# Designing an antibody against CutA, substitution by substitution

How does an antibody recognize a surface that mixes charges, aromatic rings and exposed backbone? Each polar group it buries gives up water and needs a new partner, while each nonpolar patch calls for a matching shape. This is the problem posed by a site formed from helices, strands and loops of the cation tolerance protein CutA from Thalassospira.

Target sequence: MVMAYVTVPDMDCARKIARSALGARLAACANILPSMTSVYEWNGEVEEASETVLLLKTEKQIFSKLQAHVLDIHPYDTPCVLEVPLGRINDGYAAWLHQQVS

Starting antibody Fv: VH: EVQLVQSGAEVKKPGASVKVSCKASGYNFLLYKMHWVRQAPGQGLEWIGYIAPSYGRATYARKFQGRVTMTADTSTSTVYMELSSLRSEDTAVYYCARNSGPRGFHFYYWGQGTLVTVSS VL: DVQVTQSPSSLSASVGDRVTITCRSSQSVFVSNGKYVVSWYLHKPGKAPQLLIYEASTRASGVPDRFSGSGSGTDFTLTISSLQPEDFATYYCQQVDLIIITFGQGTKVEIK

Predicted starting complex, target first:
Amino acid sequence: MVMAYVTVPDMDCARKIARSALGARLAACANILPSMTSVYEWNGEVEEASETVLLLKTEKQIFSKLQAHVLDIHPYDTPCVLEVPLGRINDGYAAWLHQQVS
Amino acid sequence: EVQLVQSGAEVKKPGASVKVSCKASGYNFLLYKMHWVRQAPGQGLEWIGYIAPSYGRATYARKFQGRVTMTADTSTSTVYMELSSLRSEDTAVYYCARNSGPRGFHFYYWGQGTLVTVSS
Amino acid sequence: DVQVTQSPSSLSASVGDRVTITCRSSQSVFVSNGKYVVSWYLHKPGKAPQLLIYEASTRASGVPDRFSGSGSGTDFTLTISSLQPEDFATYYCQQVDLIIITFGQGTKVEIK
């Protein structure tokens, strides 16, 4: 099991990407964290931006397809779509998750 | 300095294809999508689509789906837009355009434009 | 797809006039970093389009302060407070729905 860690401009974007990924059966569920602050350097200056975090739960063998799918619909020129590997998860949840992406 | 330099004017017959190039310089080619926009005589600006050079995938406006192909050559920092099955309505000036930043949504940088004329 | 309608399609004005152009979207405009993603461009024959306003109200670098943008939701406005000879051009609004870019049909500003 893995999570895709995706940063997006806002909640509406997060919902659209999540619905698309679930509809394609590339993720079992999405968790949306509505507010976070990105701090990064651009053109020699440190900048801050308000963003939304989208977490997509899927299986390891599906991640590359999920990443490609998210990249195709992501509004940023350089999107963040990262794999976060997961350790142990409870069996019932793992079985449900597998059924959603089968 | 960011520059987008396009290939020269083209004259084509209906049914042919045209391939327009856009050579980028002055920035990291892989960080930005490259968009294509056209203007036909007497018409407004029309978005055609974009390509993401870092992973080589493109997205096209519905109107152009099936007739347009965009490619990128990272070794020359050049994007190509090929439009097939040309019609007289495809006569237009074609522009490549880039966002101001990797999270931006506005076209600050534009190529000089390429006139494509489709006539019998 | 989102529909974007500009008003008026054309107008005649004199140097020094206040000009107002509206842009209306068929659905709520995309918001990024608390800003509506609406841009305004100026286009003259034989030249590439020029960005004037982005994020609904932010002037692009080098754009004179006579240009201003405003609006919210589905309705946005470009204002030229005192029209100059170089401002006779066609103006376009642009908005984004995820990855899809839509331009308004344009507003031609002509000398009276």

All structures and binding outcomes here come from computation, not from laboratory measurement. Residues are numbered sequentially along each chain, without a standard antibody scheme.

At the start, the heavy chain meets the target's H74 to T78 loop, helix residues L71 and D72, and strand residues Y40, W42 and E51. The light chain reaches target residues including P9, C13, K16, A49 and I73. Each variant is made from the best design so far and compared with it, and only predicted improvements are carried forward.

## 1. Heavy-chain R103N

What happens when heavy-chain R103N puts a short, neutral side chain in CDR-H3?

Predicted binding is about the same. The arginine lies against target Y40 and Y76 and forms a salt bridge with E51, whereas asparagine keeps only the Y76 contact. Light-chain F30 also loses target C13. The salt bridge appears dispensable, perhaps because water competes well for these charges.

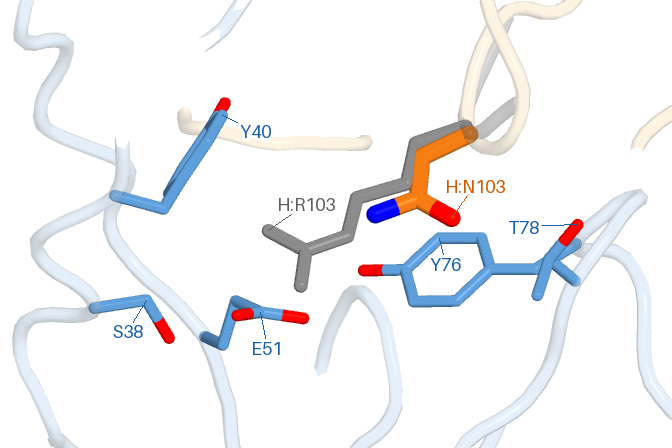
Heavy-chain R103N, with the old side chain gray, the new one orange, and target residues including Y40, E51 and Y76 blue. The close-ups each come from a single predicted structure, whose polar contacts are dashed; only those that persist from model to model count as bonds in the text.

## 2. Light-chain S32K

Does adding a positive charge to CDR-L1 with light-chain S32K matter?

The substitution is predicted to be harmless, with no gain. Serine only grazes target P9, and lysine finds no lasting partner, suggesting a peripheral position. Light-chain F30 again loses target C13.

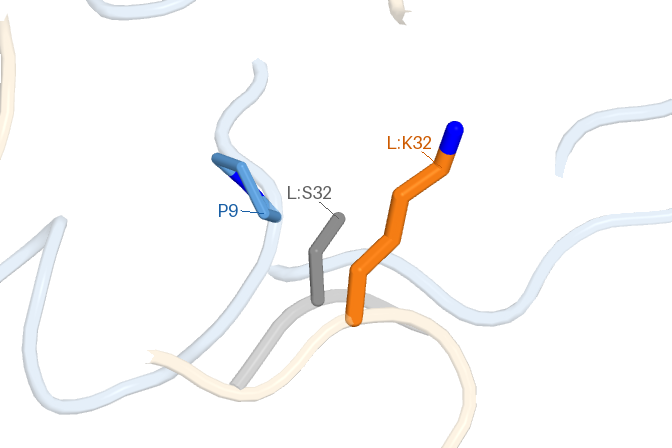
Light-chain S32K beside target P9.

## 3. Heavy-chain Y32K

How does heavy-chain Y32K, trading a ring for a charge in CDR-H1, fare?

It is predicted to weaken binding. Tyrosine rests against target W42 and D77; lysine forms a salt bridge with D77 but leaves W42. Elsewhere, heavy-chain T59 gains a hydrogen bond to the target's D72 backbone, and heavy-chain F105 loses target Y76. The new polar contacts seem not to repay the lost aromatic packing.

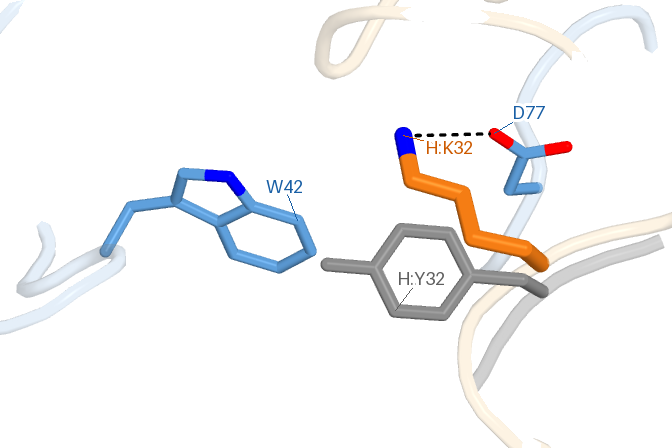
Heavy-chain Y32K with target W42 and D77.

## 4. Heavy-chain L31K, P102M and F105M

What follows from combining heavy-chain L31K in CDR-H1 with P102M and F105M in CDR-H3?

Predicted binding is weaker. K31 stays against target W42 but exchanges a backbone hydrogen bond to T78 for a hydrogen bond to N43. M102 adds target Y40 while losing its own backbone bond to T78. M105 merely brushes target P75, where phenylalanine covers both P75 and Y76. Hydrogen bonds appear elsewhere, although heavy-chain K33 loses its backbone bond to target D77. This variant cannot apportion the blame.

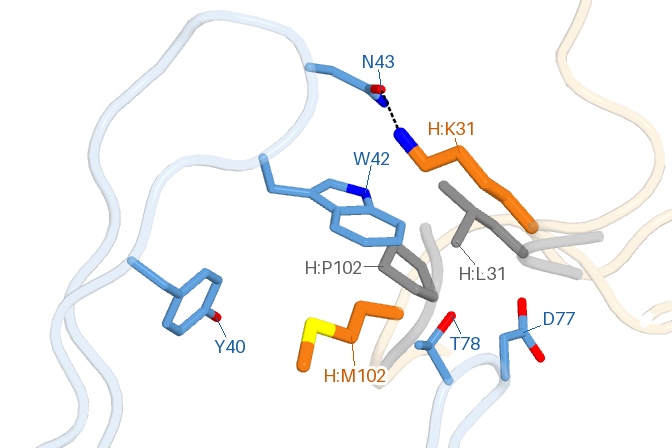
Heavy-chain P102M and L31K with target Y40, W42, N43, D77 and T78.

## 5. Light-chain I99Y

What does the larger side chain of light-chain I99Y do in CDR-L3?

It leaves predicted binding essentially unchanged. Tyrosine keeps isoleucine's contact with target I73 and adds a hydrogen bond between their backbones. Nearby, light-chain F30 shifts from target P9 toward D12 and K16, and light-chain L98 loses target C13. Gains and losses may cancel.

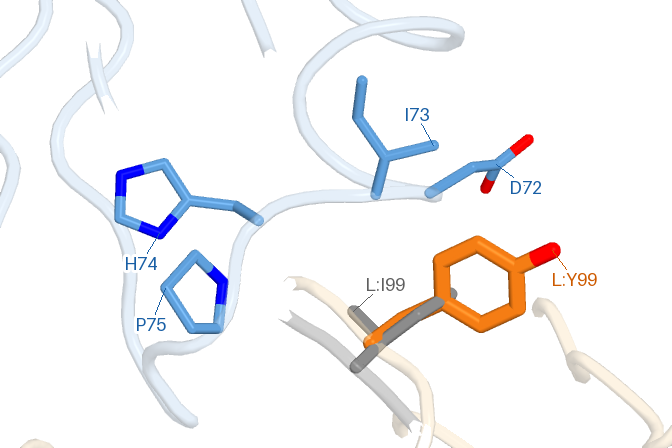
Light-chain I99Y with target D72, I73, H74 and P75.

## 6. Light-chain V31W

How does a bulky ring in CDR-L1, from light-chain V31W, affect the design?

By the model, it is about as likely to bind as before. Valine only skims target P9 and D10, while tryptophan settles against P9 and P75. However, light-chain F30 loses target P9 and C13, and heavy-chain F105 loses target Y76. The ring seems to gain its contacts at its neighbors' expense.

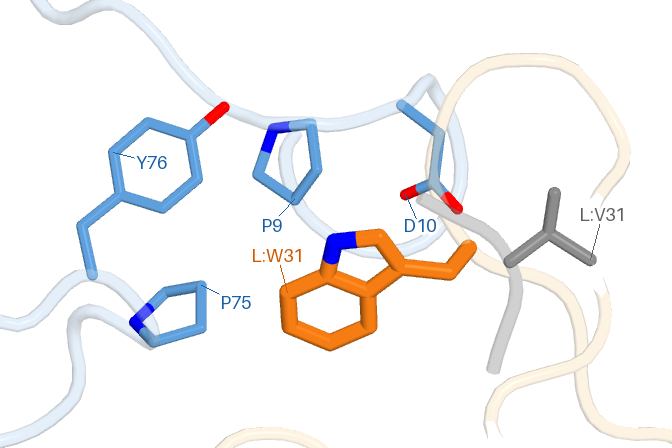
Light-chain V31W with target P9, D10, P75 and Y76.

## 7. Heavy-chain L31K

What does heavy-chain L31K do on its own?

It is predicted to impair binding. Leucine touches target W42, and its backbone hydrogen-bonds to T78. The variant cannot be placed reliably, so lysine's contacts are unknown. A charge may suit this aromatic neighborhood poorly, and the substitution could account for some of the loss in variant 4.

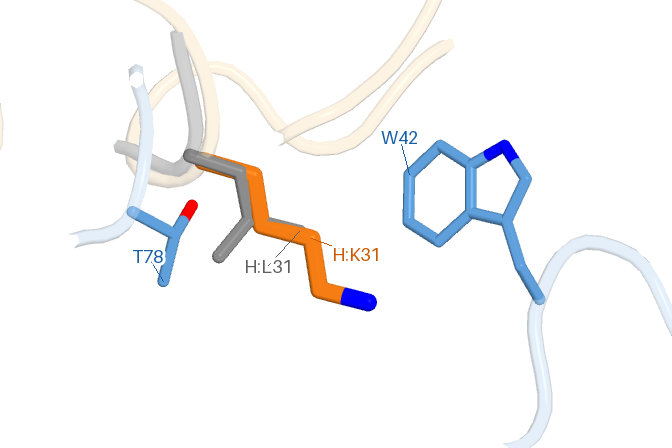
Heavy-chain L31K with target W42 and T78.

## 8. Heavy-chain R57K with light-chain F30Q and I99L

How do heavy-chain R57K in CDR-H2 and light-chain F30Q and I99L act together?

Predicted binding is far weaker, and the modelled arrangement is uncertain. Beforehand, R57 pairs with target D72, F30 covers target P9, C13 and P75, and I99 touches target I73. Putting polar glutamine over a nonpolar patch is the sharpest chemical change, but any of the three could contribute.

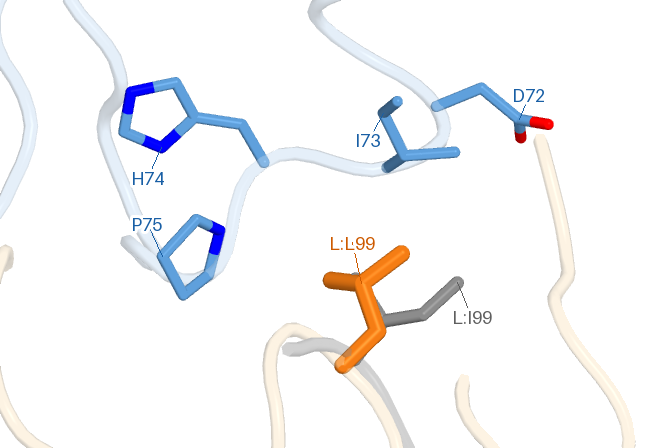
Light-chain I99L with target D72, I73, H74 and P75.

## 9. Heavy-chain K33N with light-chain N33I and L98D

What comes of heavy-chain K33N alongside light-chain N33I and L98D?

The model finds this variant far less likely to bind and gives no trustworthy complex. Asparagine may be too short to reproduce K33's hydrogen bonds to the target backbone at H74 and Y76. Isoleucine lacks the amide with which N33 bonds to the target's S50 backbone. Aspartate puts a charge where L98 nestles among target C13, K16 and I73. These possible causes cannot be separated.

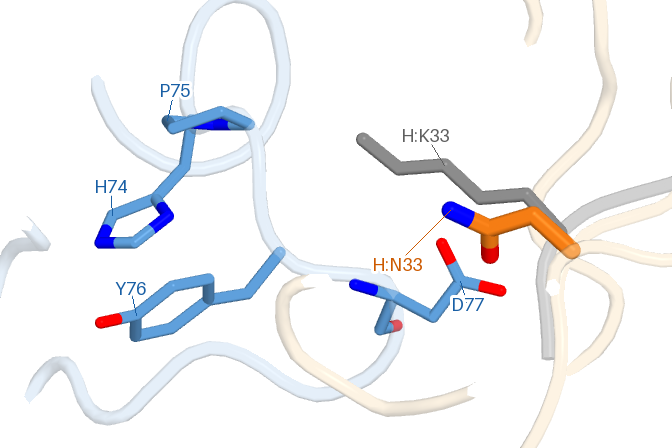
Heavy-chain K33N, laid onto the earlier design's pose, with target H74 through D77.

## 10. Heavy-chain P102I

What is the effect of replacing the CDR-H3 proline through heavy-chain P102I?

Predicted binding is stronger, and this becomes the best design so far. Proline touches target W42 and makes backbone hydrogen bonds with D77 and T78. Isoleucine keeps the D77 bond and leans against T78. Its branched side chain or freer backbone may fit the target loop better, though the contacts alone do not settle why.

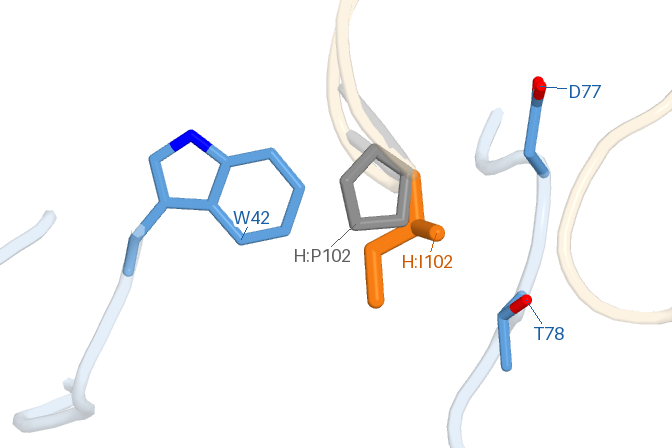
Heavy-chain P102I with target W42, D77 and T78.

## 11. Heavy-chain K33H

How does histidine compare with lysine in CDR-H1, in heavy-chain K33H?

The substitution is predicted to be harmful. Lysine donates hydrogen bonds to the target backbone at H74 and Y76, while histidine engages only D77. Light-chain contacts with target C13 and K16 also drop away. Shorter and usually neutral, histidine probably serves the loop's carbonyl oxygens less well.

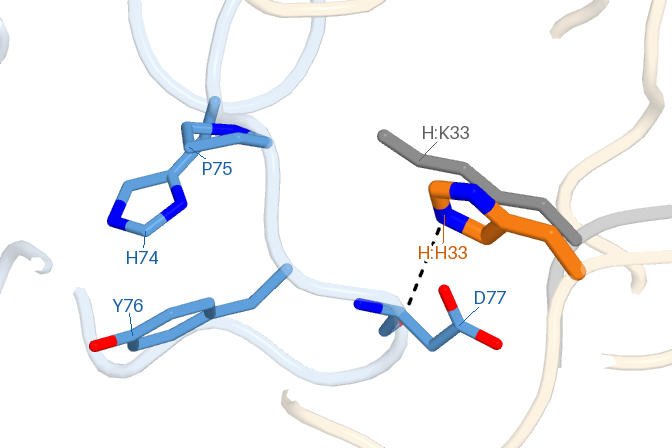
Heavy-chain K33H with target H74, P75, Y76 and D77.

## 12. Heavy-chain R103P

What happens when heavy-chain R103P places proline next to I102?

It is predicted to weaken binding greatly. Proline keeps target Y76 but loses Y40 and E51, as asparagine does harmlessly in variant 1. This time, however, heavy-chain I102 also loses its backbone bond to target D77, and heavy-chain Y55 and F105 lose contacts, despite gains elsewhere. Proline's constrained backbone probably distorts CDR-H3.

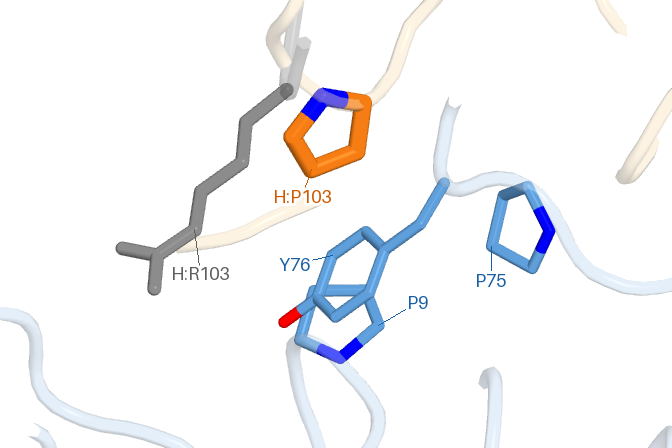
Heavy-chain R103P, with the old binder laid onto the new pose, near target P9, P75 and Y76.

## 13. Heavy-chain K33R

Does exchanging one positive side chain for another in heavy-chain K33R make a difference?

Predicted binding holds steady, so lysine stays. Arginine preserves the bonds to the target backbone at H74 and Y76 and also reaches L71, while heavy-chain Y32 loses target D77. Together with the histidine result, this suggests a preference for a long, positive hydrogen-bond donor.

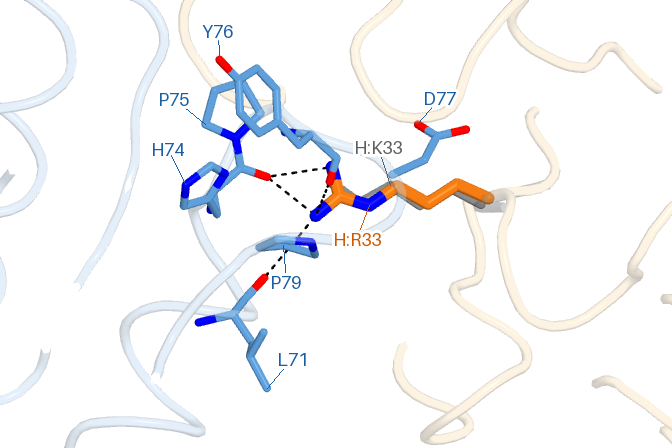
Heavy-chain K33R with target residues including L71, H74, Y76 and D77.

## 14. Light-chain I99E

How does a negative charge in CDR-L3, from light-chain I99E, fare?

It is predicted to impair binding severely. Isoleucine sits against target D72 and I73 in the best design so far, whereas the variant has no dependable placement. Repulsion from D72, or the cost of burying a charge beside I73, is a plausible cause.

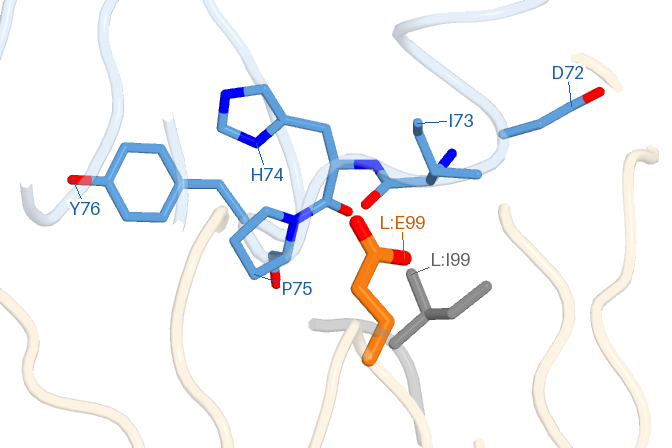
Light-chain I99E, laid onto the earlier design's pose, with target D72 through Y76.

## 15. Heavy-chain Y55R

What does heavy-chain Y55R, a ring-to-charge change in CDR-H2, do?

It is predicted to strengthen binding and is carried forward with P102I. Tyrosine touches target L71 and hydrogen-bonds to its backbone. Arginine gives up that bond but stays against L71 and forms a salt bridge with D72. Unlike Y32K, it adds a charge pair while preserving its packing, which may explain the difference.

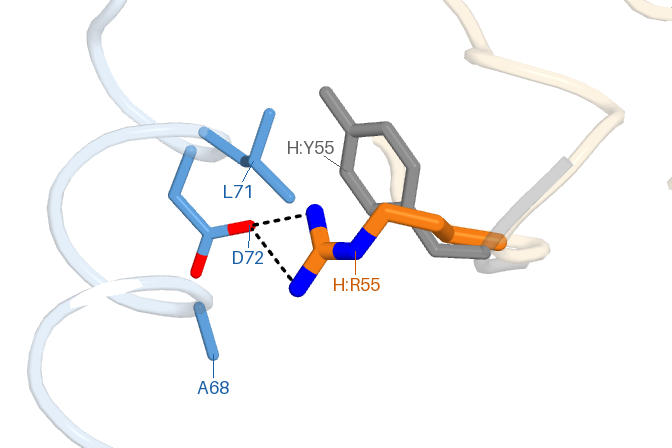
Heavy-chain Y55R with target A68, L71 and D72.

## 16. Heavy-chain N99Q, I102V and F105L

What results when heavy-chain N99Q, I102V and F105L resize three CDR-H3 side chains?

Predicted binding is much weaker, with no reliable structure to inspect. Before the change, N99 hydrogen-bonds to target D77, I102 contacts target W42, D77 and T78, and F105 covers target P75 and Y76. Smaller nonpolar groups may leave gaps, and a longer amide may be misplaced, but none is tested alone.

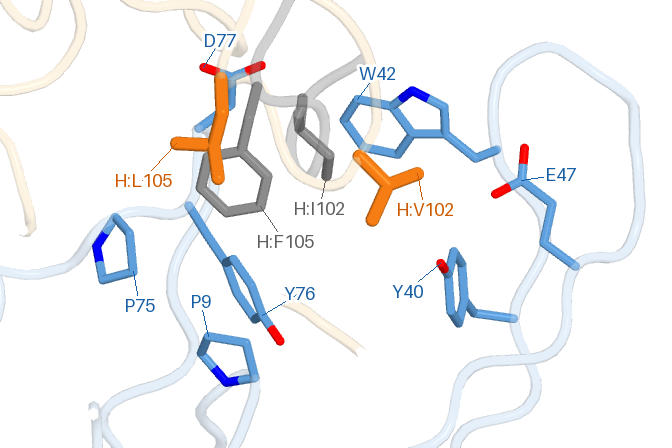
Heavy-chain I102V and F105L with target residues including W42, P75, Y76 and D77.

## 17. Light-chain I99T

How does the small, polar side chain of light-chain I99T perform?

The change is predicted to be neutral and is not adopted here. Threonine touches target I73, as isoleucine does. Alongside tyrosine and glutamate, it suggests that this position tolerates different sizes more readily than a negative charge.

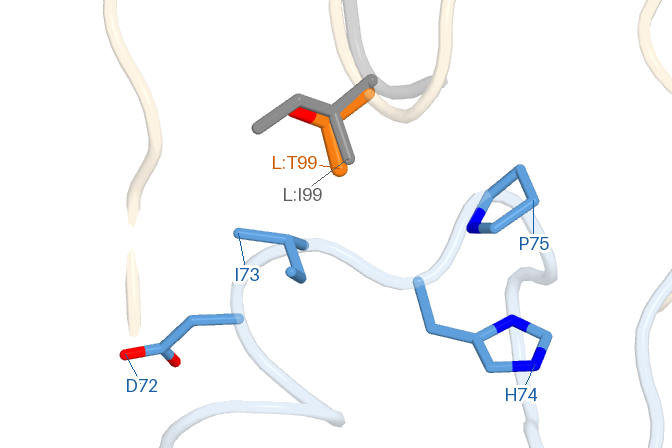
Light-chain I99T with target D72, I73, H74 and P75.

## 18. Heavy-chain N99R with light-chain N33D and I99T

What happens when heavy-chain N99R joins light-chain N33D and I99T?

The combination is predicted to improve binding, and all three are kept. In CDR-H3, R99 replaces a hydrogen bond to target D77 with a salt bridge and also bonds to the P75 backbone. In CDR-L1, D33 retains asparagine's contacts with target A49 and S50, while light-chain T99 stays on target I73. Since I99T alone changes little, the contacts point toward N99R, but its effect is not separated from that of N33D.

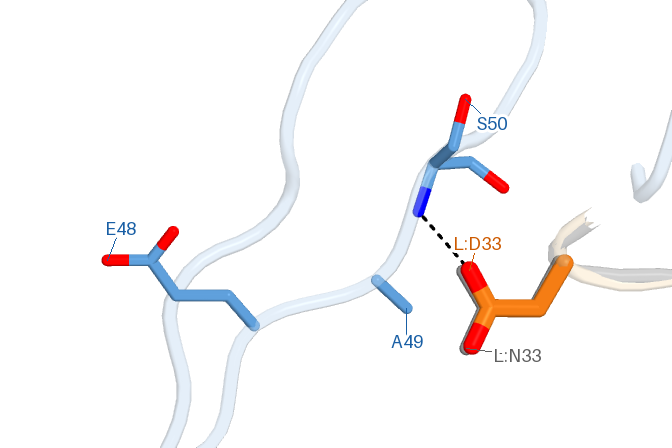
Light-chain N33D with target E48, A49 and S50.

## The final design and what this target favors

Variant 18 is the best overall, carrying heavy-chain Y55R, N99R and P102I with light-chain N33D and I99T. Its predicted binding is far stronger than the starting design's, and its interface is modelled with confidence.

Final sequence: VH: EVQLVQSGAEVKKPGASVKVSCKASGYNFLLYKMHWVRQAPGQGLEWIGYIAPSRGRATYARKFQGRVTMTADTSTSTVYMELSSLRSEDTAVYYCARRSGIRGFHFYYWGQGTLVTVSS VL: DVQVTQSPSSLSASVGDRVTITCRSSQSVFVSDGKYVVSWYLHKPGKAPQLLIYEASTRASGVPDRFSGSGSGTDFTLTISSLQPEDFATYYCQQVDLTIITFGQGTKVEIK

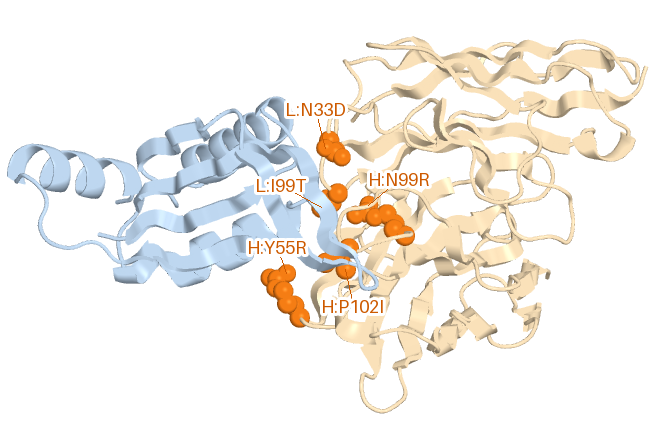
The whole final complex, with the target pale blue, the binder pale orange and side chains that differ from the start as orange spheres.

The predictions favor long, positive side chains facing target D72, D77 and the backbone between them. Heavy-chain R55 and R57 pair with D72, heavy-chain R99 pairs with D77, and lysine or arginine at heavy-chain 33 reaches the loop's carbonyls. Positive charge is not favored everywhere: it adds nothing at light-chain 32 and appears optional at heavy-chain 103.

Around this polar center, the predictions favor nonpolar packing. Heavy-chain Y32 and I102 meet target W42, heavy-chain F105 covers target P75 and Y76, and light-chain F30 and L98 lie around target C13, although these last three binder positions are changed only in combinations. Light-chain 99 accepts isoleucine, tyrosine or threonine against target I73.

The predictions argue against lysine at heavy-chain 31 or 32, histidine at heavy-chain 33 and glutamate at light-chain 99. They also disfavor proline at heavy-chain 103, probably because CDR-H3 needs a shape that lets its backbone pair with target D77.